# Tuning an antibody against a DUF4258 protein

The surface this antibody covered combined a charged helix, strands bearing hydrophobic and basic side chains, and an acidic loop. It belonged to a DUF4258 domain-containing protein from unclassified Desulfobacteraceae, possibly just one domain of it.

Target: MHIISDESNPPWKIWEEYERITIGSREYAKVGKRLYTRHTVERTYPAIMGGRSIAPGFIEDAIRTGTTRKVTVNGVERTIHTSGTVQVITEQDGNIVVTVNPFSGGQLK

Starting antibody Fv: VH: QVKLVQSGAEVKKPGASVKVSCKASGYTFTSGNVAWVRQAPGQGLEWIGEIRPSFGFTNYAQKFQGRATMTADTSTSTVYMELSSLRSEDTAVYYCARPGDFQDYLAVWGQGTTVTVSS VL: DIQMTQSPSSLSASVGDRVTITCQASQDIYMNLNWYQQKPGKAPKLLIYYTTFLESGVPSRFSGSGSGTDYTFTISSLQPEDIATYYCQQDMEYPDTFGGGTKVEIK

In silico complex, binder last:
């Protein structure tokens, strides 16, 4: 695999290493200018740590450049951002990253 | 289409405070995130901070910590930036700006508010 | 804070010339770099975001490139209406920071 700047972009951290904020009953990690759920943070981990190797840089790229579709779940609007290899689900106009999933055509290791 | 309309020009003495408003108008007021950027005469652009009204979350550049306060009134789609303990160096045009959808680049800018601090 | 060093501070070129402006970040900003145009007495206008994407309505003679710490803005064929000051800006982390600006003039 070629080493390019996008692979070092921005590096993942374990949940405990992030600055965190609580809003209502939920705790979030501050990752760049986004708020990640614990679930999202754990999916950034390498597979050997139980994650999906979906680094924060890939998440950010999907949010900024991916195609979007809006859905409403229990009265809360969510945006599904699709980029070739991942789907990223956000709330609050992209401020909160709720979860990330491998896209069916491009499962990441 | 979001449009940002700012309050009018201000003239202040050193040591005073100024509060500039930025009203969003247009089709939909969503997250309402607003950044503030200033430009002293003949100088470049300087980021002051950002407010995210849905959370009341703010972030200030270190230079403005303790002097700048950003607030929002979501019922009127208006954000405010107050700068206290004014000095002559605070003379500038103050812009509010809103990011694009899901972005952090500054897509829509207010017309600017000139603040002049003189003795 | 991430410092943005923009070069040159000013330049003069003829109509039709290729113009290149560079920004260097004090650390990797992972393509999170934007370019703005500002004409005298006006608010800045976004031209390019995320290094390479043109904002809607921006002429194709404007382009951006780069990665890591080194970024470039290009006007392929300078037009009279392109006289302005251009700024780069990183938006990866707080606080946002701008380059010092490049004033572009016609010879």
């Amino acid at each position: 695999m070629h080493i390019i700047s996008d692979e070092s972009n921005p590096p993942w951290k374990i949940w405990e290493e992030y600055e965190r904020i609580t809003i209502g009953s939920r705790e979030y990690a501050k990752v760049g200018k986004r708020l990640y759920t614990r679930h999202t943070v754990e999916r950034t981990y390498p597979a050997i740590m139980g994650g999906r190797s979906i680094a924060p840089g890939f998440i950010e790229d999907a949010i900024r450049t991916g195609t979007t579709r809006k859905v409403t779940v229990n009265g809360v609007e969510r945006t599904i951002h699709t980029s070739g290899t991942v789907q990223v689900i956000t709330e609050q106009d992209g401020n909160i990253v709720v979860t990330v999933n491998p896209f069916s055509g491009g499962q990441l290791k | 289409q979001v449009k940002l309309v700012q309050s009018g020009a201000e003239v202040k003495k050193p040591g005073a405070s100024v509060k500039v408003s930025c009203k969003a108008s247009g089709y939909t007021f969503t997250s309402g995130n607003v950044a503030w950027v200033r430009q002293a005469p003949g100088q470049g652009l300087e980021w002051i901070g950002e407010i995210r009204p849905s959370f009341g979350f703010t972030n200030y550049a270190q230079k403005f910590q303790g002097r700048a306060t950003m607030t929002a009134d979501t019922s009127t789609s208006t954000v405010y930036m107050e700068l206290s303990s004014l000095r002559s160096e605070d003379t500038a045009v103050y812009y509010c700006a809103r990011p694009g959808d899901f972005q952090d680049y500054l897509a829509v800018w207010g017309q600017g508010t000139t603040v002049t601090v003189s003795s | 804070d991430i410092q943005m060093t923009q070069s040159p501070s000013s330049l003069s070129a003829s109509v039709g010339d290729r113009v290149t402006i560079t920004c260097q970040a004090s650390q990797d900003i992972y393509m999170n770099l934007n370019w703005y145009q500002q004409k005298p007495g006006k608010a800045p206008k976004l031209l390019i975001y995320y290094t390479t994407f043109l904002e809607s309505g921006v002429p194709s003679r404007f382009s951006g490139s780069g990665s890591g710490t080194d970024y470039t803005f290009t006007i392929s064929s300078l037009q009279p209406e392109d006289i302005a000051t251009y700024y780069c800006q990183q938006d990866m982390e707080y606080p946002d920071t701008f380059g010092g600006g490049t004033k572009v003039e016609i010879k």

Every structure here was computed, and every gain or loss in binding was a prediction rather than a measurement. Numbering runs sequentially along each chain, with no antibody scheme.

At the start, heavy CDR-H2 lay against the target's strands and the loop around D93, CDR-H3 reached target K33 and R64, and the light chain met both of those residues, the helix and target N9.

## Heavy F102->L and light Y30->I

This mutant underperformed the starting design in silico by a wide margin. Heavy F102 had packed against target T68, T79, H81 and D93, and light Y30 against target N9 and P10. Losing two rings may have cost packing, but no reliable pose emerged to show it.

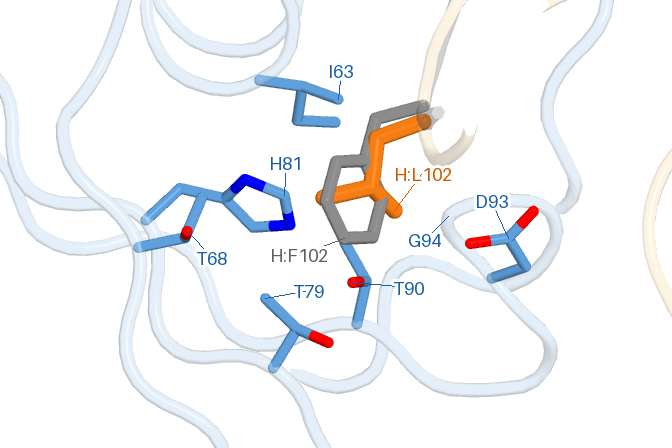
Heavy F102->L overlaid on the earlier pose near target T68, T79 and H81, with the old side chain gray, the new one orange and target residues blue. The close-ups each come from a single predicted structure, whose polar contacts are dashed; a bond that most other predictions lack is treated as absent in the text.

## Heavy S31->D and light Y94->S

The pair underperformed in silico. Heavy S31 had hydrogen-bonded to target D93, and light Y94 had rested on target K33. The new pose was uncertain, though charge repulsion and a missing ring were both plausible costs.

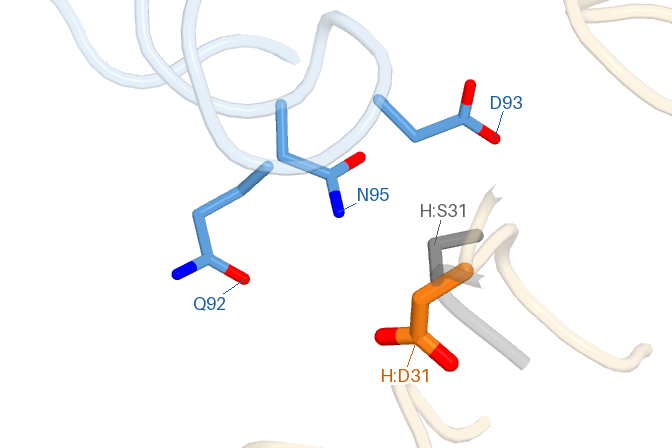
Heavy S31->D overlaid on the earlier pose beside target Q92, D93 and N95.

## Heavy S31->N and heavy S54->A

In silico, this mutant underperformed the start. The serines had hydrogen-bonded to target D93 and Q92, respectively. Alanine's side chain cannot make such a bond, but without a dependable pose the cause stayed open.

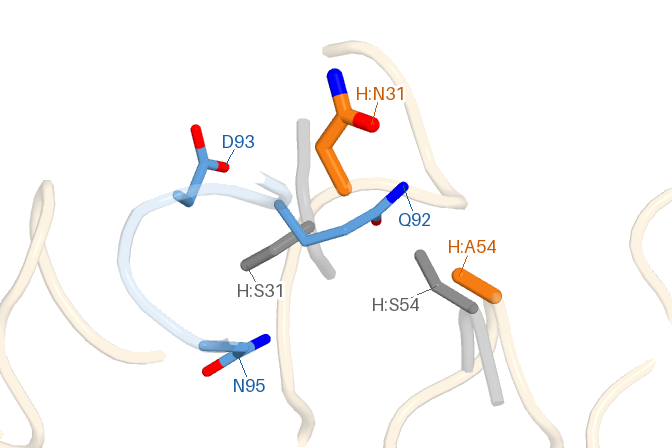
Heavy S31->N and S54->A beside target Q92, D93 and N95.

## Heavy R52->G and heavy D101->E

These changes underperformed in silico. Glycine removed the CDR-H2 side chain that had bonded to the backbone of target K33, while glutamate kept a negative charge that had sat near target D93. The complex could not be modelled with confidence.

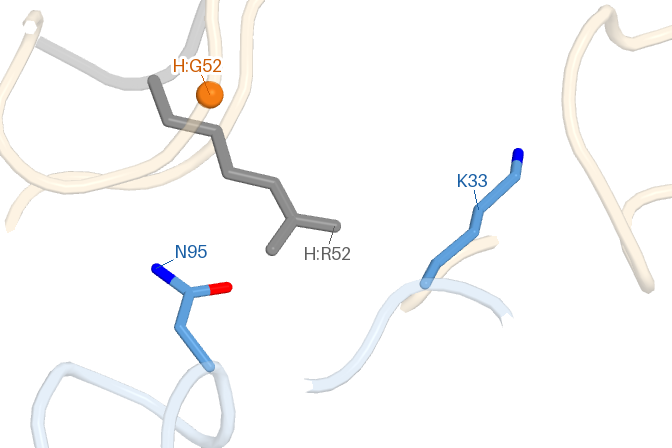
Heavy R52->G overlaid on the earlier pose near target K33 and N95.

## Heavy R52->K and light Y30->R

This mutant strongly outperformed the start in silico and became the running best. Heavy K52 kept the bond to target K33's backbone. Where the CDR-L1 tyrosine had only packed, light R30 formed a salt bridge with target D61 and hydrogen bonds to target N9 and the G57 backbone. Heavy D104 also switched its salt bridge from target R64 to K33. A positive charge beside the helix's acidic residues plausibly helped, though the two changes were not separated.

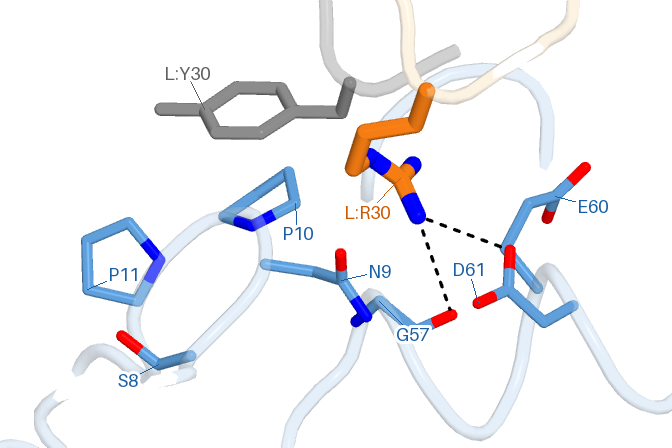
Light Y30->R among target N9, G57, E60 and D61.

## Light R30->S and light D96->Q

Against the new running best, this pair underperformed badly in silico. It removed the charges behind two salt bridges, light R30 to target D61 and light D96 to target K33, and gave no trustworthy pose.

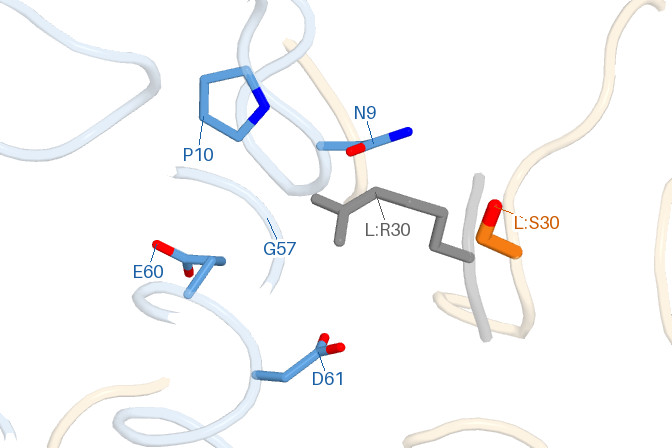
Light R30->S near target N9, G57 and D61.

## Heavy S54->Q

The mutant ran level with the running best in silico and was not kept. Serine's hydrogen bond to target Q92 gave way to a glancing contact, suggesting that the bond was dispensable.

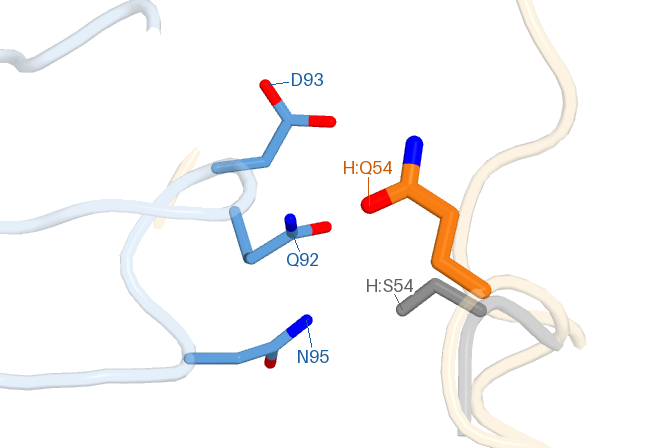
Heavy S54->Q beside target Q92, D93 and N95.

## Light R30->D and light D96->K

Reversing both charges produced a mutant that heavily underperformed in silico. Its pose was unresolved, but the old geometry would have put aspartate against target D61 and lysine against target K33, turning two attractions into repulsions.

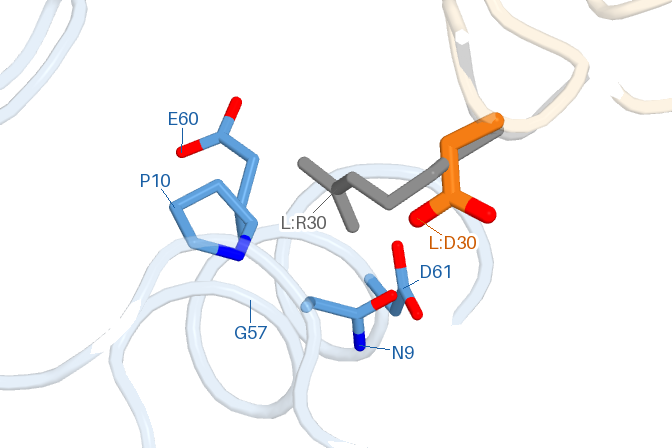
Light R30->D overlaid on the earlier pose near target E60 and D61.

## Heavy F57->W

Tryptophan outperformed phenylalanine in silico and joined the running best. In the previous design, this CDR-H2 ring had touched only target I21. The larger indole lay across target K30, K33, R34 and L35 instead. Lysine and arginine have long hydrocarbon stems, which probably suited a broad aromatic face.

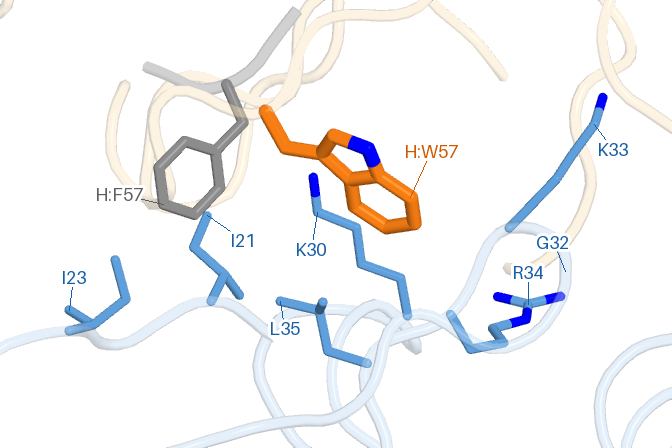
Heavy F57->W with target I21, K30, K33, R34 and L35.

## Heavy S31->D and light Y94->N

The mutant underperformed the running best sharply in silico. Heavy D31 lost serine's hydrogen bond and only grazed the like-charged target D93. Light N94 still packed on target K33 and added a hydrogen bond to it, which evidently did not offset whatever the pair had cost.

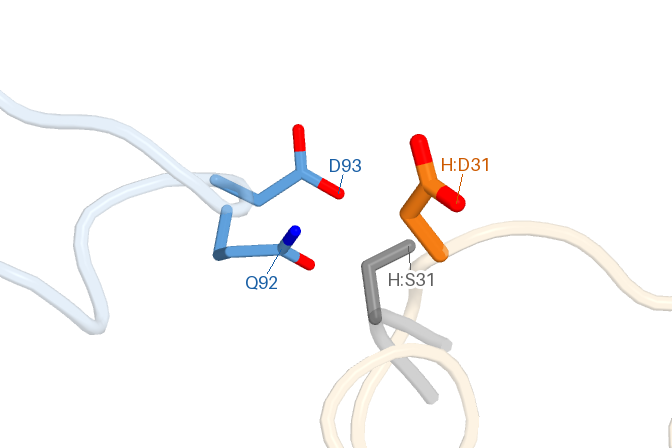
Heavy S31->D next to target Q92 and D93.

## Heavy S54->I and light D96->S

In silico, this combination underperformed severely, with no convincing pose. Heavy S54 had by now only brushed target I23 and Q92, whereas light D96 held a salt bridge to target K33. That bridge was the likelier loss, though a branched isoleucine might also have fitted poorly.

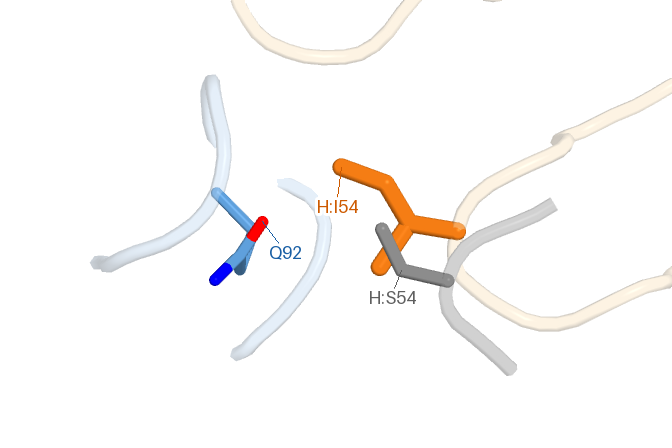
Heavy S54->I beside target Q92.

## Heavy S31->D and heavy F55->I

A large deficit followed: the mutant underperformed in silico and could not be placed reliably. Heavy F55 had covered target I23, L35, Q92, N95 and I96, a partly hydrophobic patch that isoleucine might fill less well. The accompanying aspartate near target D93 made blame hard to assign.

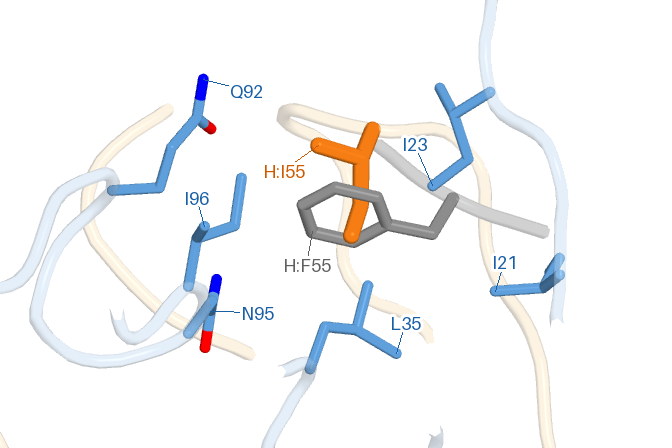
Heavy F55->I near target I23, L35 and I96.

## Light Y94->P

Proline alone underperformed by a wide margin in silico. It still packed on target K33, but light D91 lost its backbone bond to that lysine and heavy N33 lost its bond to target N95. Salt bridges appeared from heavy E50 to target K33 and from heavy D104 to target R64, without rescuing the mutant. Proline may have distorted CDR-L3, or the tyrosine ring may itself have mattered.

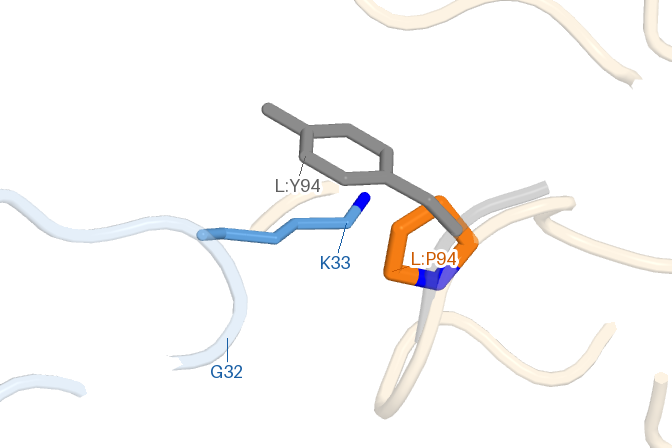
Light Y94->P beside target G32 and K33.

## Heavy Q103->T

This change made no real difference in silico and was left behind. Threonine still packed on target R64 but dropped glutamine's hydrogen bond to its backbone, so that bond apparently contributed little.

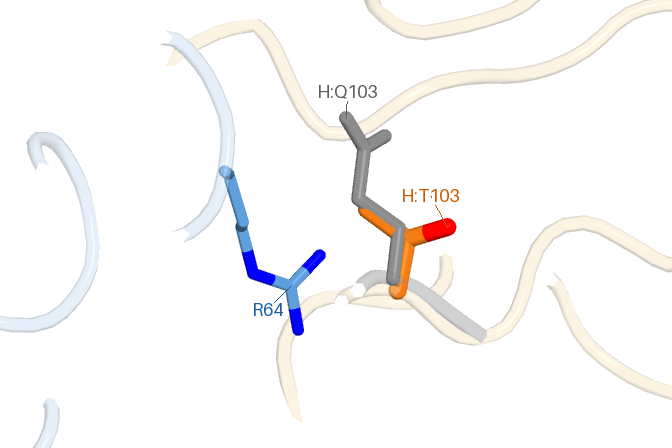
Heavy Q103->T against target R64.

## Light R30->N

Asparagine underperformed arginine in silico. The salt bridge to target D61 became a neutral hydrogen bond. Because this change came alone, it supported the idea that arginine's charge or reach mattered here.

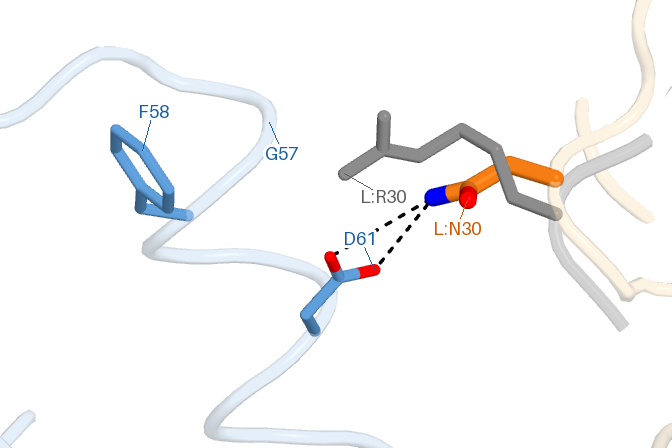
Light R30->N near target G57, F58 and D61.

## Heavy F102->W and light Y94->I

This mutant greatly underperformed in silico and yielded no credible pose. Heavy F102 had nestled among target I63, T68, T79, H81, D93 and G94, where tryptophan may have been too bulky. Isoleucine simultaneously replaced the light chain ring lying on target K33.

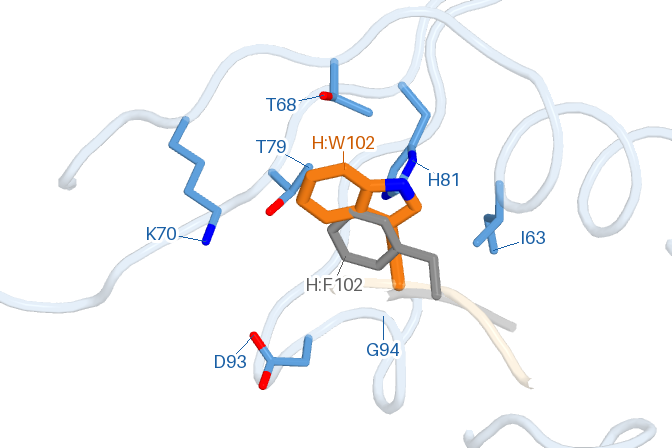
Heavy F102->W among target I63, T68, T79 and H81.

## Heavy Q103->K and heavy D104->F

Together these changes outperformed the running best in silico and were kept. Heavy K103 preserved glutamine's packing and backbone bond at target R64. Heavy F104 gave up a salt bridge to target K33 but packed across target K33, R34 and R64, while heavy F102 shed some packing and gained a backbone bond to target D93. A ring against basic side chains plausibly helped again, although neither change was tested alone.

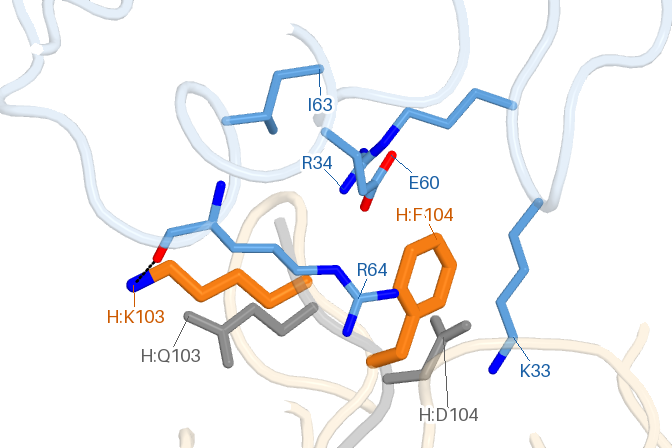
Heavy Q103->K and D104->F with target K33, R34 and R64.

## The final design

The best design overall carried heavy R52->K, F57->W, Q103->K and D104->F, plus light Y30->R. It far outperformed the start in silico, with a confidently modelled interface.

Final antibody Fv: VH: QVKLVQSGAEVKKPGASVKVSCKASGYTFTSGNVAWVRQAPGQGLEWIGEIKPSFGWTNYAQKFQGRATMTADTSTSTVYMELSSLRSEDTAVYYCARPGDFKFYLAVWGQGTTVTVSS VL: DIQMTQSPSSLSASVGDRVTITCQASQDIRMNLNWYQQKPGKAPKLLIYYTTFLESGVPSRFSGSGSGTDYTFTISSLQPEDIATYYCQQDMEYPDTFGGGTKVEIK

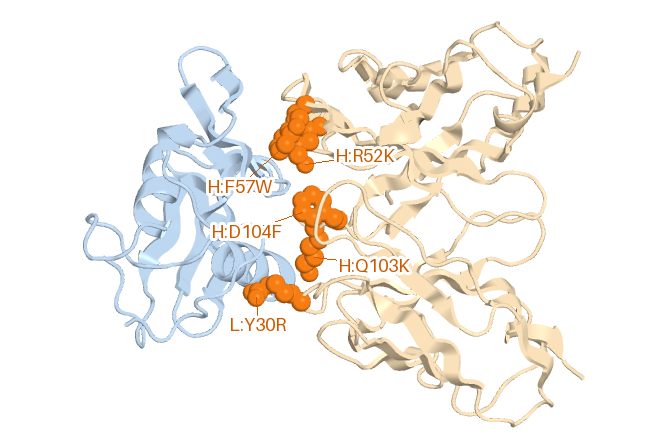
The final complex, with the target pale blue, the binder pale orange and the changed side chains as orange spheres.

## What this target wants

The predictions favored aromatic side chains against the target's basic cluster of K30, K33, R34 and R64: tryptophan at heavy 57, tyrosine at light 94 and, with lysine at heavy 103, phenylalanine at heavy 104. Phenylalanines at heavy 55 and 102 covered the patches around target L35 and H81, though their replacements were only tried in pairs.

They also favored matched charges, with arginine at light 30 facing target D61 and aspartates at light 96 and 91 facing target K33 and R64. Lysine at heavy 52 held the backbone of target K33. Heavy 54 and 103 each tolerated another polar side chain.

The clearest things to avoid were proline at light 94 and trading light R30 for asparagine. Paired changes also argued against removing the charge at light 96 or placing aspartate at heavy 31, beside target D93.